The surface covered by this binder was a largely hydrophobic patch of strands and flanking helices on an AraC family ligand binding domain-containing protein from Bacteroidaceae. The binder was a helical miniprotein of 84 residues. All structures and effects on binding described here were computational predictions, not measurements.

Target: MTRLPRHRVSDISETGIRLRLFSPDNIRETPVNYVHQDDYYIFGFIESGTCNIRIDFKDYELAVNKTALILPGQVHCFTHSDQLSAYLLMIDSVFVEETSQRAFEQYTLTSQLICLSPQQQFSIAAITSSP

Starting binder: MEEEEEEEIARGFERMFSKIAELFRSGKLSAEVALLAILLLGIYFSAILSHSSSPSSESLSVFSFYYFLRKELEEEVERERRRR

Predicted starting complex, target first:
Amino acid sequence: MTRLPRHRVSDISETGIRLRLFSPDNIRETPVNYVHQDDYYIFGFIESGTCNIRIDFKDYELAVNKTALILPGQVHCFTHSDQLSAYLLMIDSVFVEETSQRAFEQYTLTSQLICLSPQQQFSIAAITSSP
Amino acid sequence: MEEEEEEEIARGFERMFSKIAELFRSGKLSAEVALLAILLLGIYFSAILSHSSSPSSESLSVFSFYYFLRKELEEEVERERRRR
């Protein structure tokens, strides 16, 4: 019988790695706002604007200079966005060995978000900016 | 964190970086996506290891590999931008 699906990146990408862009000009790309879980890691980076996300029943506000990590199996949904320009990098869990999985799990128990240094922000922005 | 655990984590990140490099070299992943992936993984690698007072030689070796790969990808992204 149908249950909430566990999504794998391979269902949407042959490589197991996919990048999604959200921007104010691309209204057809909206975050999934129903409760679900996935078989992949999601790394979120906010370029401008803000959004709200609920992860495992805790609410987070994301803004510039922050990145978030959602683990495989974490129940989540996006709830609100305001002029959001952001990237979601999805990596299939098969890429991540057990010890690294535990390291991510331990880290997210203390910090679901990382505040990026100005140098880190610059490095990421240099990749994502168009010539 | 114990030094052996730190070293296993470092080896795991090295394998992830290597898999991304292989996908890029085989043409299955663009230079831009590959670079973004290793940058974000590198940020988390550094954050996870920041709980260690002194990085192991294994961790330093993996950081060196990461920076080498990052440099190659940055150059490729720049070359692709010049072509367009």

## Step 1: positions 28 and 44

Binder lysine 28 was changed to glutamate and tyrosine 44 to leucine. Lys28 had grazed target Thr15, while Tyr44 had sat among target Phe43, Thr67, Leu69, Phe104, Tyr107 and Ile114, hydrogen bonding to the Leu69 backbone. With both edits present, the binder's hold was predicted to loosen, so neither was kept.

Glu28 settled against Thr15, but Leu44 reached only Phe43, Leu69 and Phe104. Leucine may have underfilled the pocket, although the paired edits left the blame uncertain.

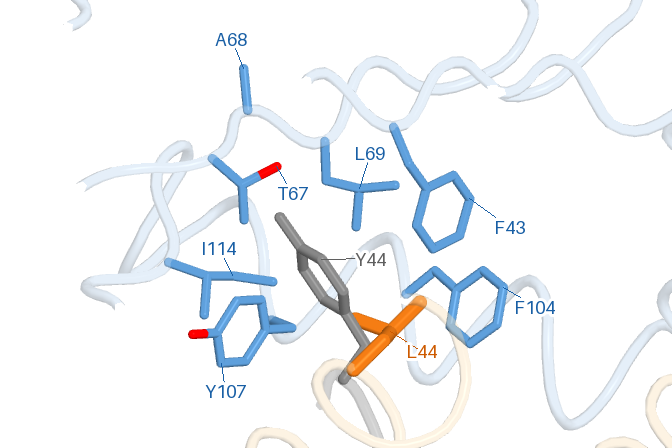
Tyrosine 44 to leucine near target Phe43, Leu69 and Phe104, with the old side chain gray, the new one orange and target residues blue. Here and below, any dashes link polar atoms that lie close in one sampled model; only those that persist from model to model count as bonds in the text.

## Step 2: position 15

Binder arginine 15, which formed a salt bridge with target Glu97, was changed to methionine. Relative to the best design so far, the edit seemed to leave predicted complex formation unaffected and was dropped. Met15 only brushed Glu97, suggesting that the charge pair contributed little.

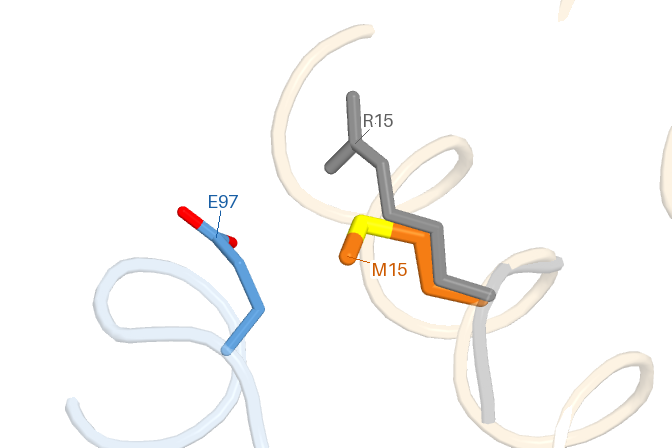
Arginine 15 to methionine beside target Glu97.

## Step 3: position 23

Binder leucine 23, resting on target Thr15 and Phe95, was changed to threonine. This binder was predicted to engage the target about as tightly as the best design so far, and was set aside. Thr23 kept only Thr15, while binder Lys19 gained a hydrogen bond to the target's Val94 backbone, perhaps compensating.

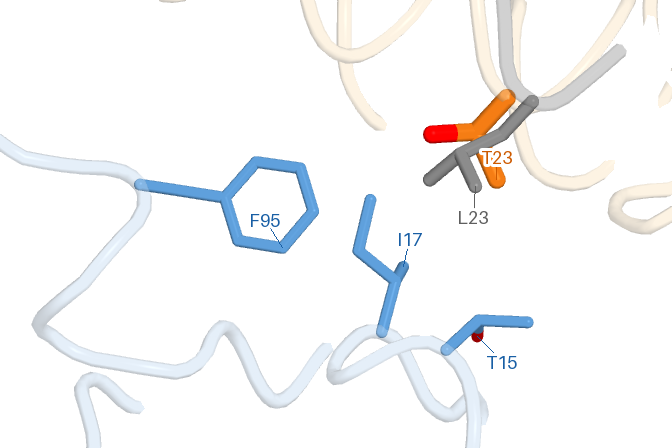
Leucine 23 to threonine near target Thr15, Ile17 and Phe95.

## Step 4: position 32

Binder glutamate 32, at the fringe of target Ile127, was changed to arginine. With arginine present, the predicted hold stayed about the same, and the edit was not kept. Arg32 lay against Ile127, but binder Arg81 lost its hydrogen bond to the target's Ser129 backbone, possibly cancelling the gain.

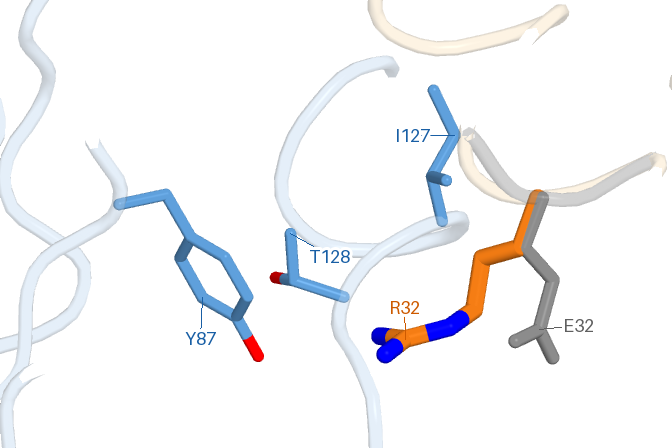
Glutamate 32 to arginine near target Tyr87, Ile127 and Thr128.

## Step 5: positions 15 and 32

Binder arginine 15, the partner of target Glu97, was changed to glutamine, and glutamate 32, near target Ile127, to arginine. The pair seemed to leave modelled complex formation unaffected and was dropped.

Gln15 lost the salt bridge. Arg32 hydrogen bonded to target Ser130 and the Ile127 backbone, while binder Arg81 lost backbone bonds nearby. One arginine may simply have stood in for another.

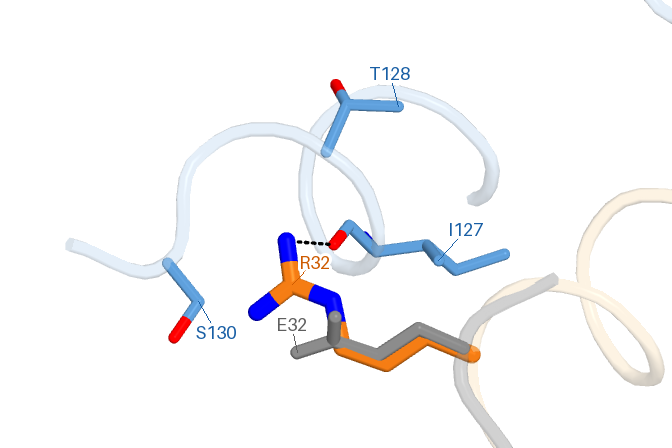
Glutamate 32 to arginine near target Ile127, Thr128 and Ser130.

## Step 6: positions 9 and 32

Binder isoleucine 9, against target Ala103, was changed to valine, and glutamate 32, skimming target Ile127, to aspartate. The resulting binder was expected to engage about as tightly as the best design so far and was not adopted. Both shorter side chains kept the same contacts, probably explaining the tie.

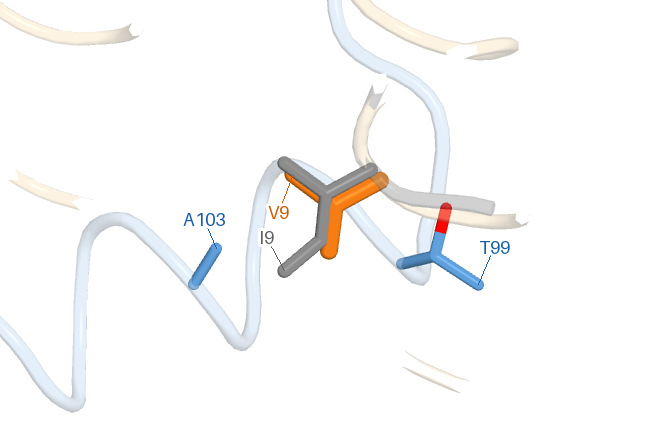
Isoleucine 9 to valine near target Thr99 and Ala103.

## Step 7: positions 8 and 70

Binder glutamate 8, resting on target Thr99, was changed to glutamine, and arginine 70, hydrogen bonded to target Ser123, to leucine. With these edits, the computed hold barely changed, and neither was kept.

Gln8 stayed on Thr99 and added a hydrogen bond through its backbone, while Leu70 had no lasting target contact. The bond to Ser123 appeared dispensable.

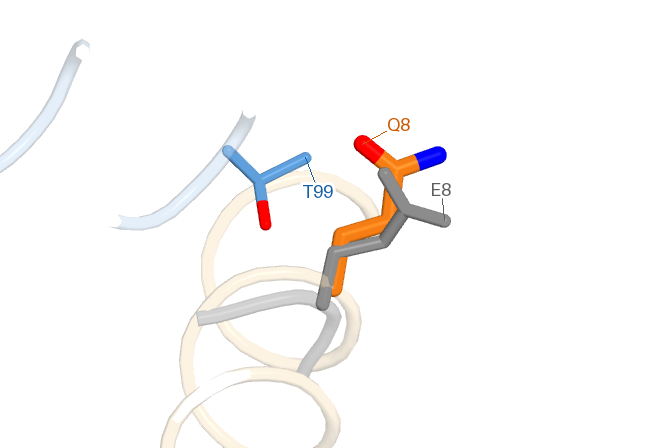
Glutamate 8 to glutamine beside target Thr99.

## Step 8: positions 19 and 44

Binder lysine 19, lying on target Phe95, was changed to isoleucine, and tyrosine 44, in the pocket by target Phe43 and Leu69, to tryptophan. Predicted complex formation seemed unaffected, so the best design so far stood.

Ile19 stayed on Phe95. Trp44 gained target Ala68 but lost Phe104 and the hydrogen bond to Leu69. A large aromatic ring apparently sufficed without that bond.

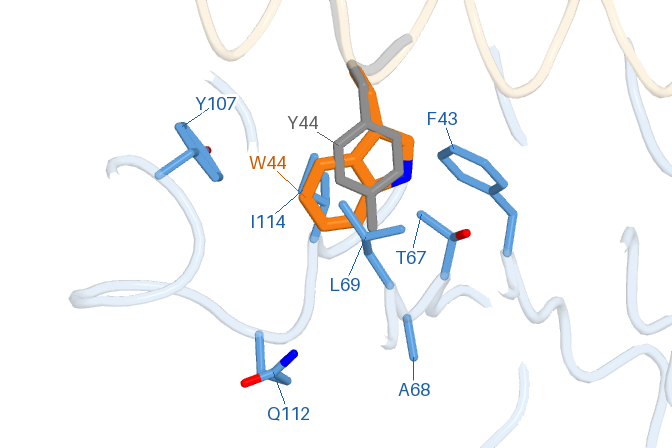
Tyrosine 44 to tryptophan among target Phe43, Ala68, Leu69 and Tyr107.

## Step 9: position 70

Binder arginine 70, the hydrogen bonding partner of target Ser123, was changed to phenylalanine. This binder was modelled as engaging about as tightly as the best design so far and was discarded. Phe70 found no stable contact, again suggesting that this position mattered little.

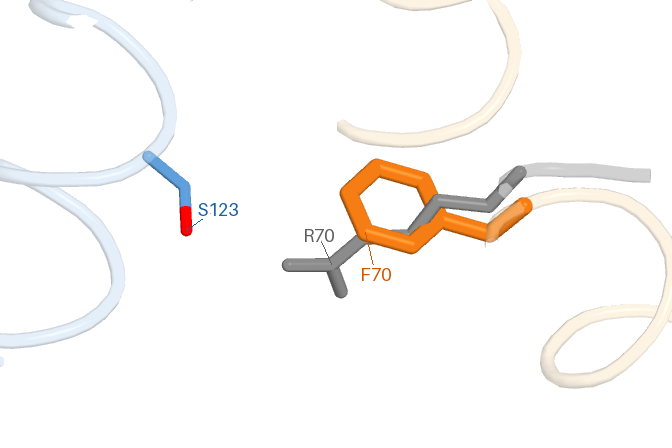
Arginine 70 to phenylalanine near target Ser123.

## Step 10: positions 43 and 44

Binder isoleucine 43, against target Ile114, Leu116 and Gln120, was changed to threonine, and tyrosine 44, bonded to the target's Leu69 backbone, to phenylalanine. With both present, the hold was predicted to tighten, and this became the best design so far.

The binder shifted on the target. Thr43 met Gln120 and Ile124, while Phe44 nestled against Phe43, Gly44, Thr67, Leu69 and Ile114. On the binder's first helix, Glu5 and Glu8 gained hydrogen bonds to the target's Tyr107 backbone and Thr99, respectively. The new seating may have fitted better, but this step could not divide the credit.

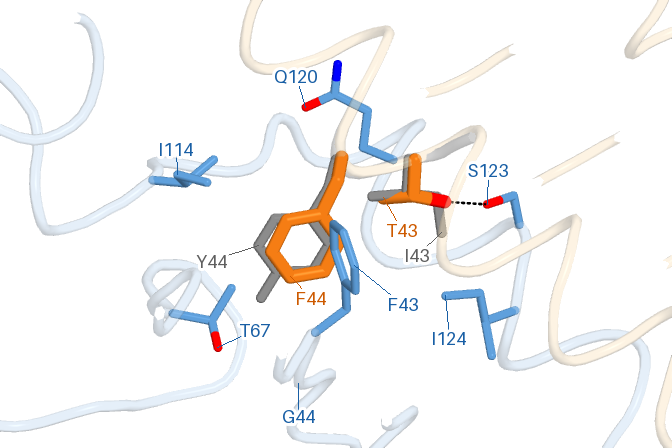
Tyrosine 44 to phenylalanine and isoleucine 43 to threonine near target Phe43, Ile114, Gln120 and Ile124, with the old binder overlaid on the new pose.

## Step 11: position 44

Binder phenylalanine 44, enclosed by target Phe43, Thr67, Leu69 and their neighbors, was changed back to tyrosine. Relative to the best design so far, this seemed to strongly disfavor predicted complex formation, so phenylalanine stayed.

Tyr44 regained its hydrogen bond to Leu69, but the binder shifted and Glu5 lost target Ala103 and Tyr107. Since only a hydroxyl was added, accommodating it probably forced a poorer seating. An extra hydrogen bond need not be an advantage.

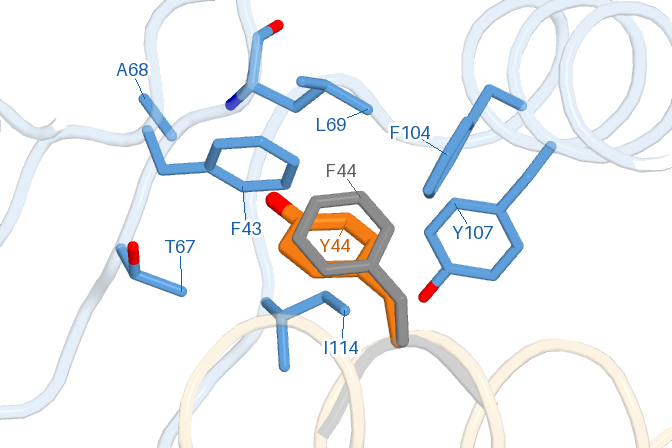
Phenylalanine 44 to tyrosine near target Phe43, Leu69 and Tyr107, with the old binder overlaid on the new pose.

## Step 12: positions 16 and 43

Binder methionine 16 and threonine 43 were each changed to asparagine. Met16 had lain among target Tyr41, Phe43, Ile91, Val96 and Phe104, and Thr43 against target Gln120 and Ile124. This binder was predicted to engage far less tightly than the best design so far and was rejected.

The pose moved. Asn16 traded its packing for hydrogen bonds to target Ser100 and the Glu97 backbone, and Asn43 lost Ile124. Vacating the methionine's hydrophobic site was a plausible cause, though neither edit was tested alone.

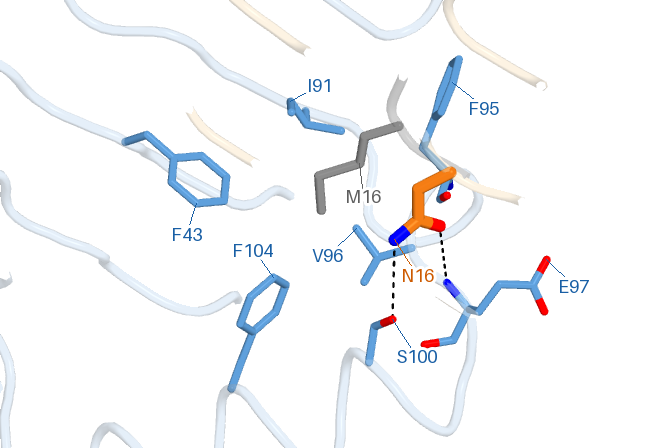
Methionine 16 to asparagine near target Val96, Glu97, Ser100 and Phe104.

## Step 13: position 8

Binder glutamate 8, hydrogen bonded to target Thr99 and Ser100, was changed to aspartate. With aspartate present, the expected hold stayed about level, and glutamate was retained. Asp8 lost the side-chain bonds but kept its packing on Thr99 and its backbone bond to Ser100, which apparently sufficed.

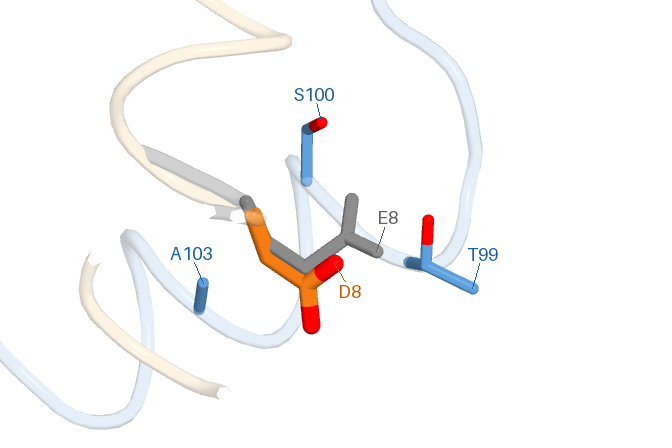
Glutamate 8 to aspartate near target Thr99, Ser100 and Ala103.

## Step 14: position 44

Binder phenylalanine 44, in the pocket lined by target Phe43, Thr67 and Leu69, was changed to isoleucine. The edit seemed to sharply disfavor computed complex formation and was dropped. Ile44 touched target Phe43, Phe104 and Ile114 but missed Thr67 and Leu69. Like leucine, it probably lacked a ring's reach.

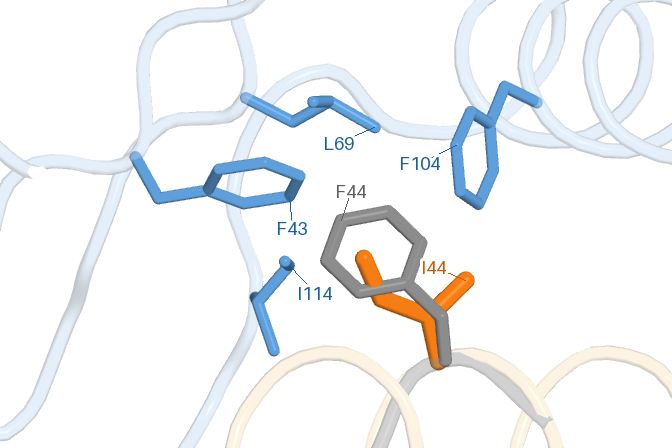
Phenylalanine 44 to isoleucine near target Phe43, Leu69, Phe104 and Ile114, with the old binder overlaid on the new pose.

## Step 15: position 36

Binder leucine 36, against target Leu19 and Tyr87, was changed to arginine. This binder was predicted to engage more tightly than the best design so far, and replaced it.

Arg36 kept Leu19 and exchanged Tyr87 for Ile127, while binder Phe44 gained target Phe45 and binder Met1 reached target Tyr107. No salt bridge appeared. Arginine's long stem may have spanned the hydrophobic residues while leaving its charge in water.

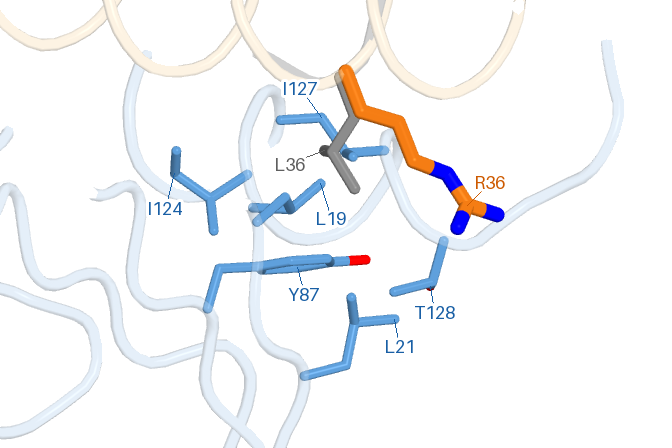
Leucine 36 to arginine near target Leu19, Tyr87 and Ile127.

## Step 16: position 5

Binder glutamate 5, hydrogen bonded to the target's Tyr107 backbone, was changed to asparagine. With this edit, the modelled hold was essentially unchanged, and it was not kept. Asn5 lost the bond and leaned on target Ala103, apparently an even trade.

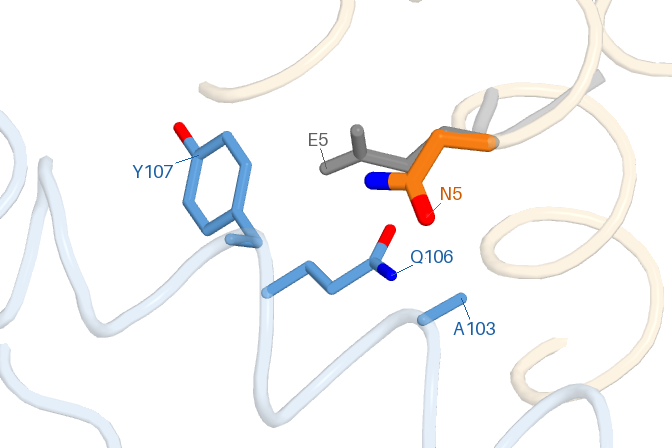
Glutamate 5 to asparagine near target Ala103, Gln106 and Tyr107.

## Step 17: position 5

Binder glutamate 5, still bonded to the target's Tyr107 backbone, was changed to lysine. Predicted complex formation seemed unaffected, so glutamate remained. Lys5 rested on target Gln106 instead, suggesting that neither the bond nor the charge was critical.

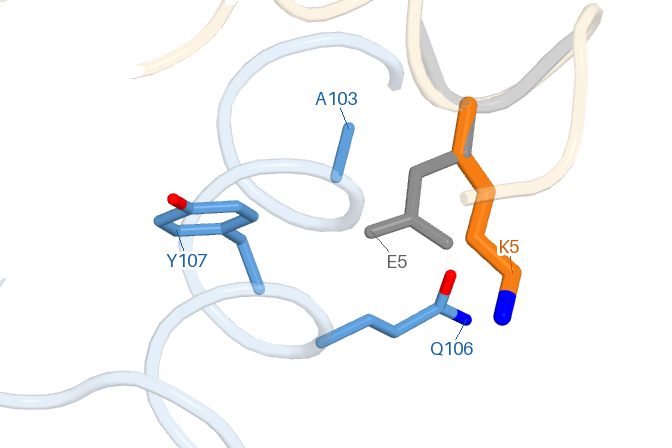
Glutamate 5 to lysine near target Ala103, Gln106 and Tyr107.

## What the predictions favored

The best design overall came from step 15 and carried leucine 36 to arginine, isoleucine 43 to threonine and tyrosine 44 to phenylalanine. It was predicted to bind far better than the start, with a confidently modelled interface.

Final binder: MEEEEEEEIARGFERMFSKIAELFRSGKLSAEVALRAILLLGTFFSAILSHSSSPSSESLSVFSFYYFLRKELEEEVERERRRR

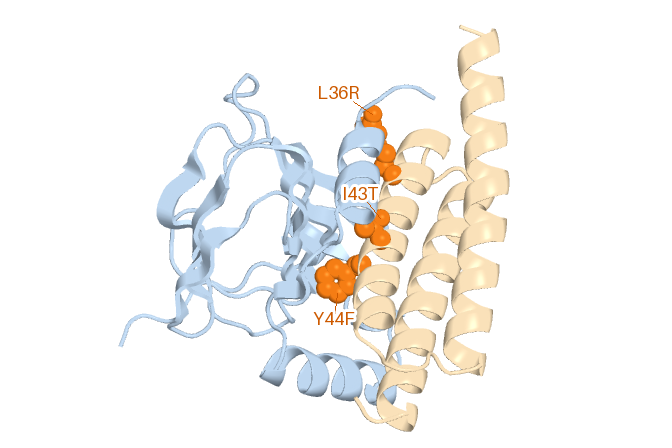
The final complex, with the target pale blue, the binder pale orange and side chains differing from the start as orange spheres.

The predictions favored a hydrophobic core with phenylalanine at binder position 44, filling the pocket around target Phe43, Leu69 and Ile114. They also favored methionine at binder position 16 and threonine at 43, though these were only changed alongside other edits, and arginine over leucine at 36, bridging target Leu19 and Ile127. Binder Phe13, Leu40 and Leu41 added to the core but were never varied.

Binder positions 5, 8, 15, 23, 32 and 70 tolerated the replacements tried, and rearranging polar contacts there brought no predicted gain. The choices to avoid were smaller aliphatic side chains at 44, tyrosine there alongside binder Thr43, and asparagines at 16 and 43 together. In these models, the target rewarded well-fitted nonpolar packing more than added hydrogen bonds.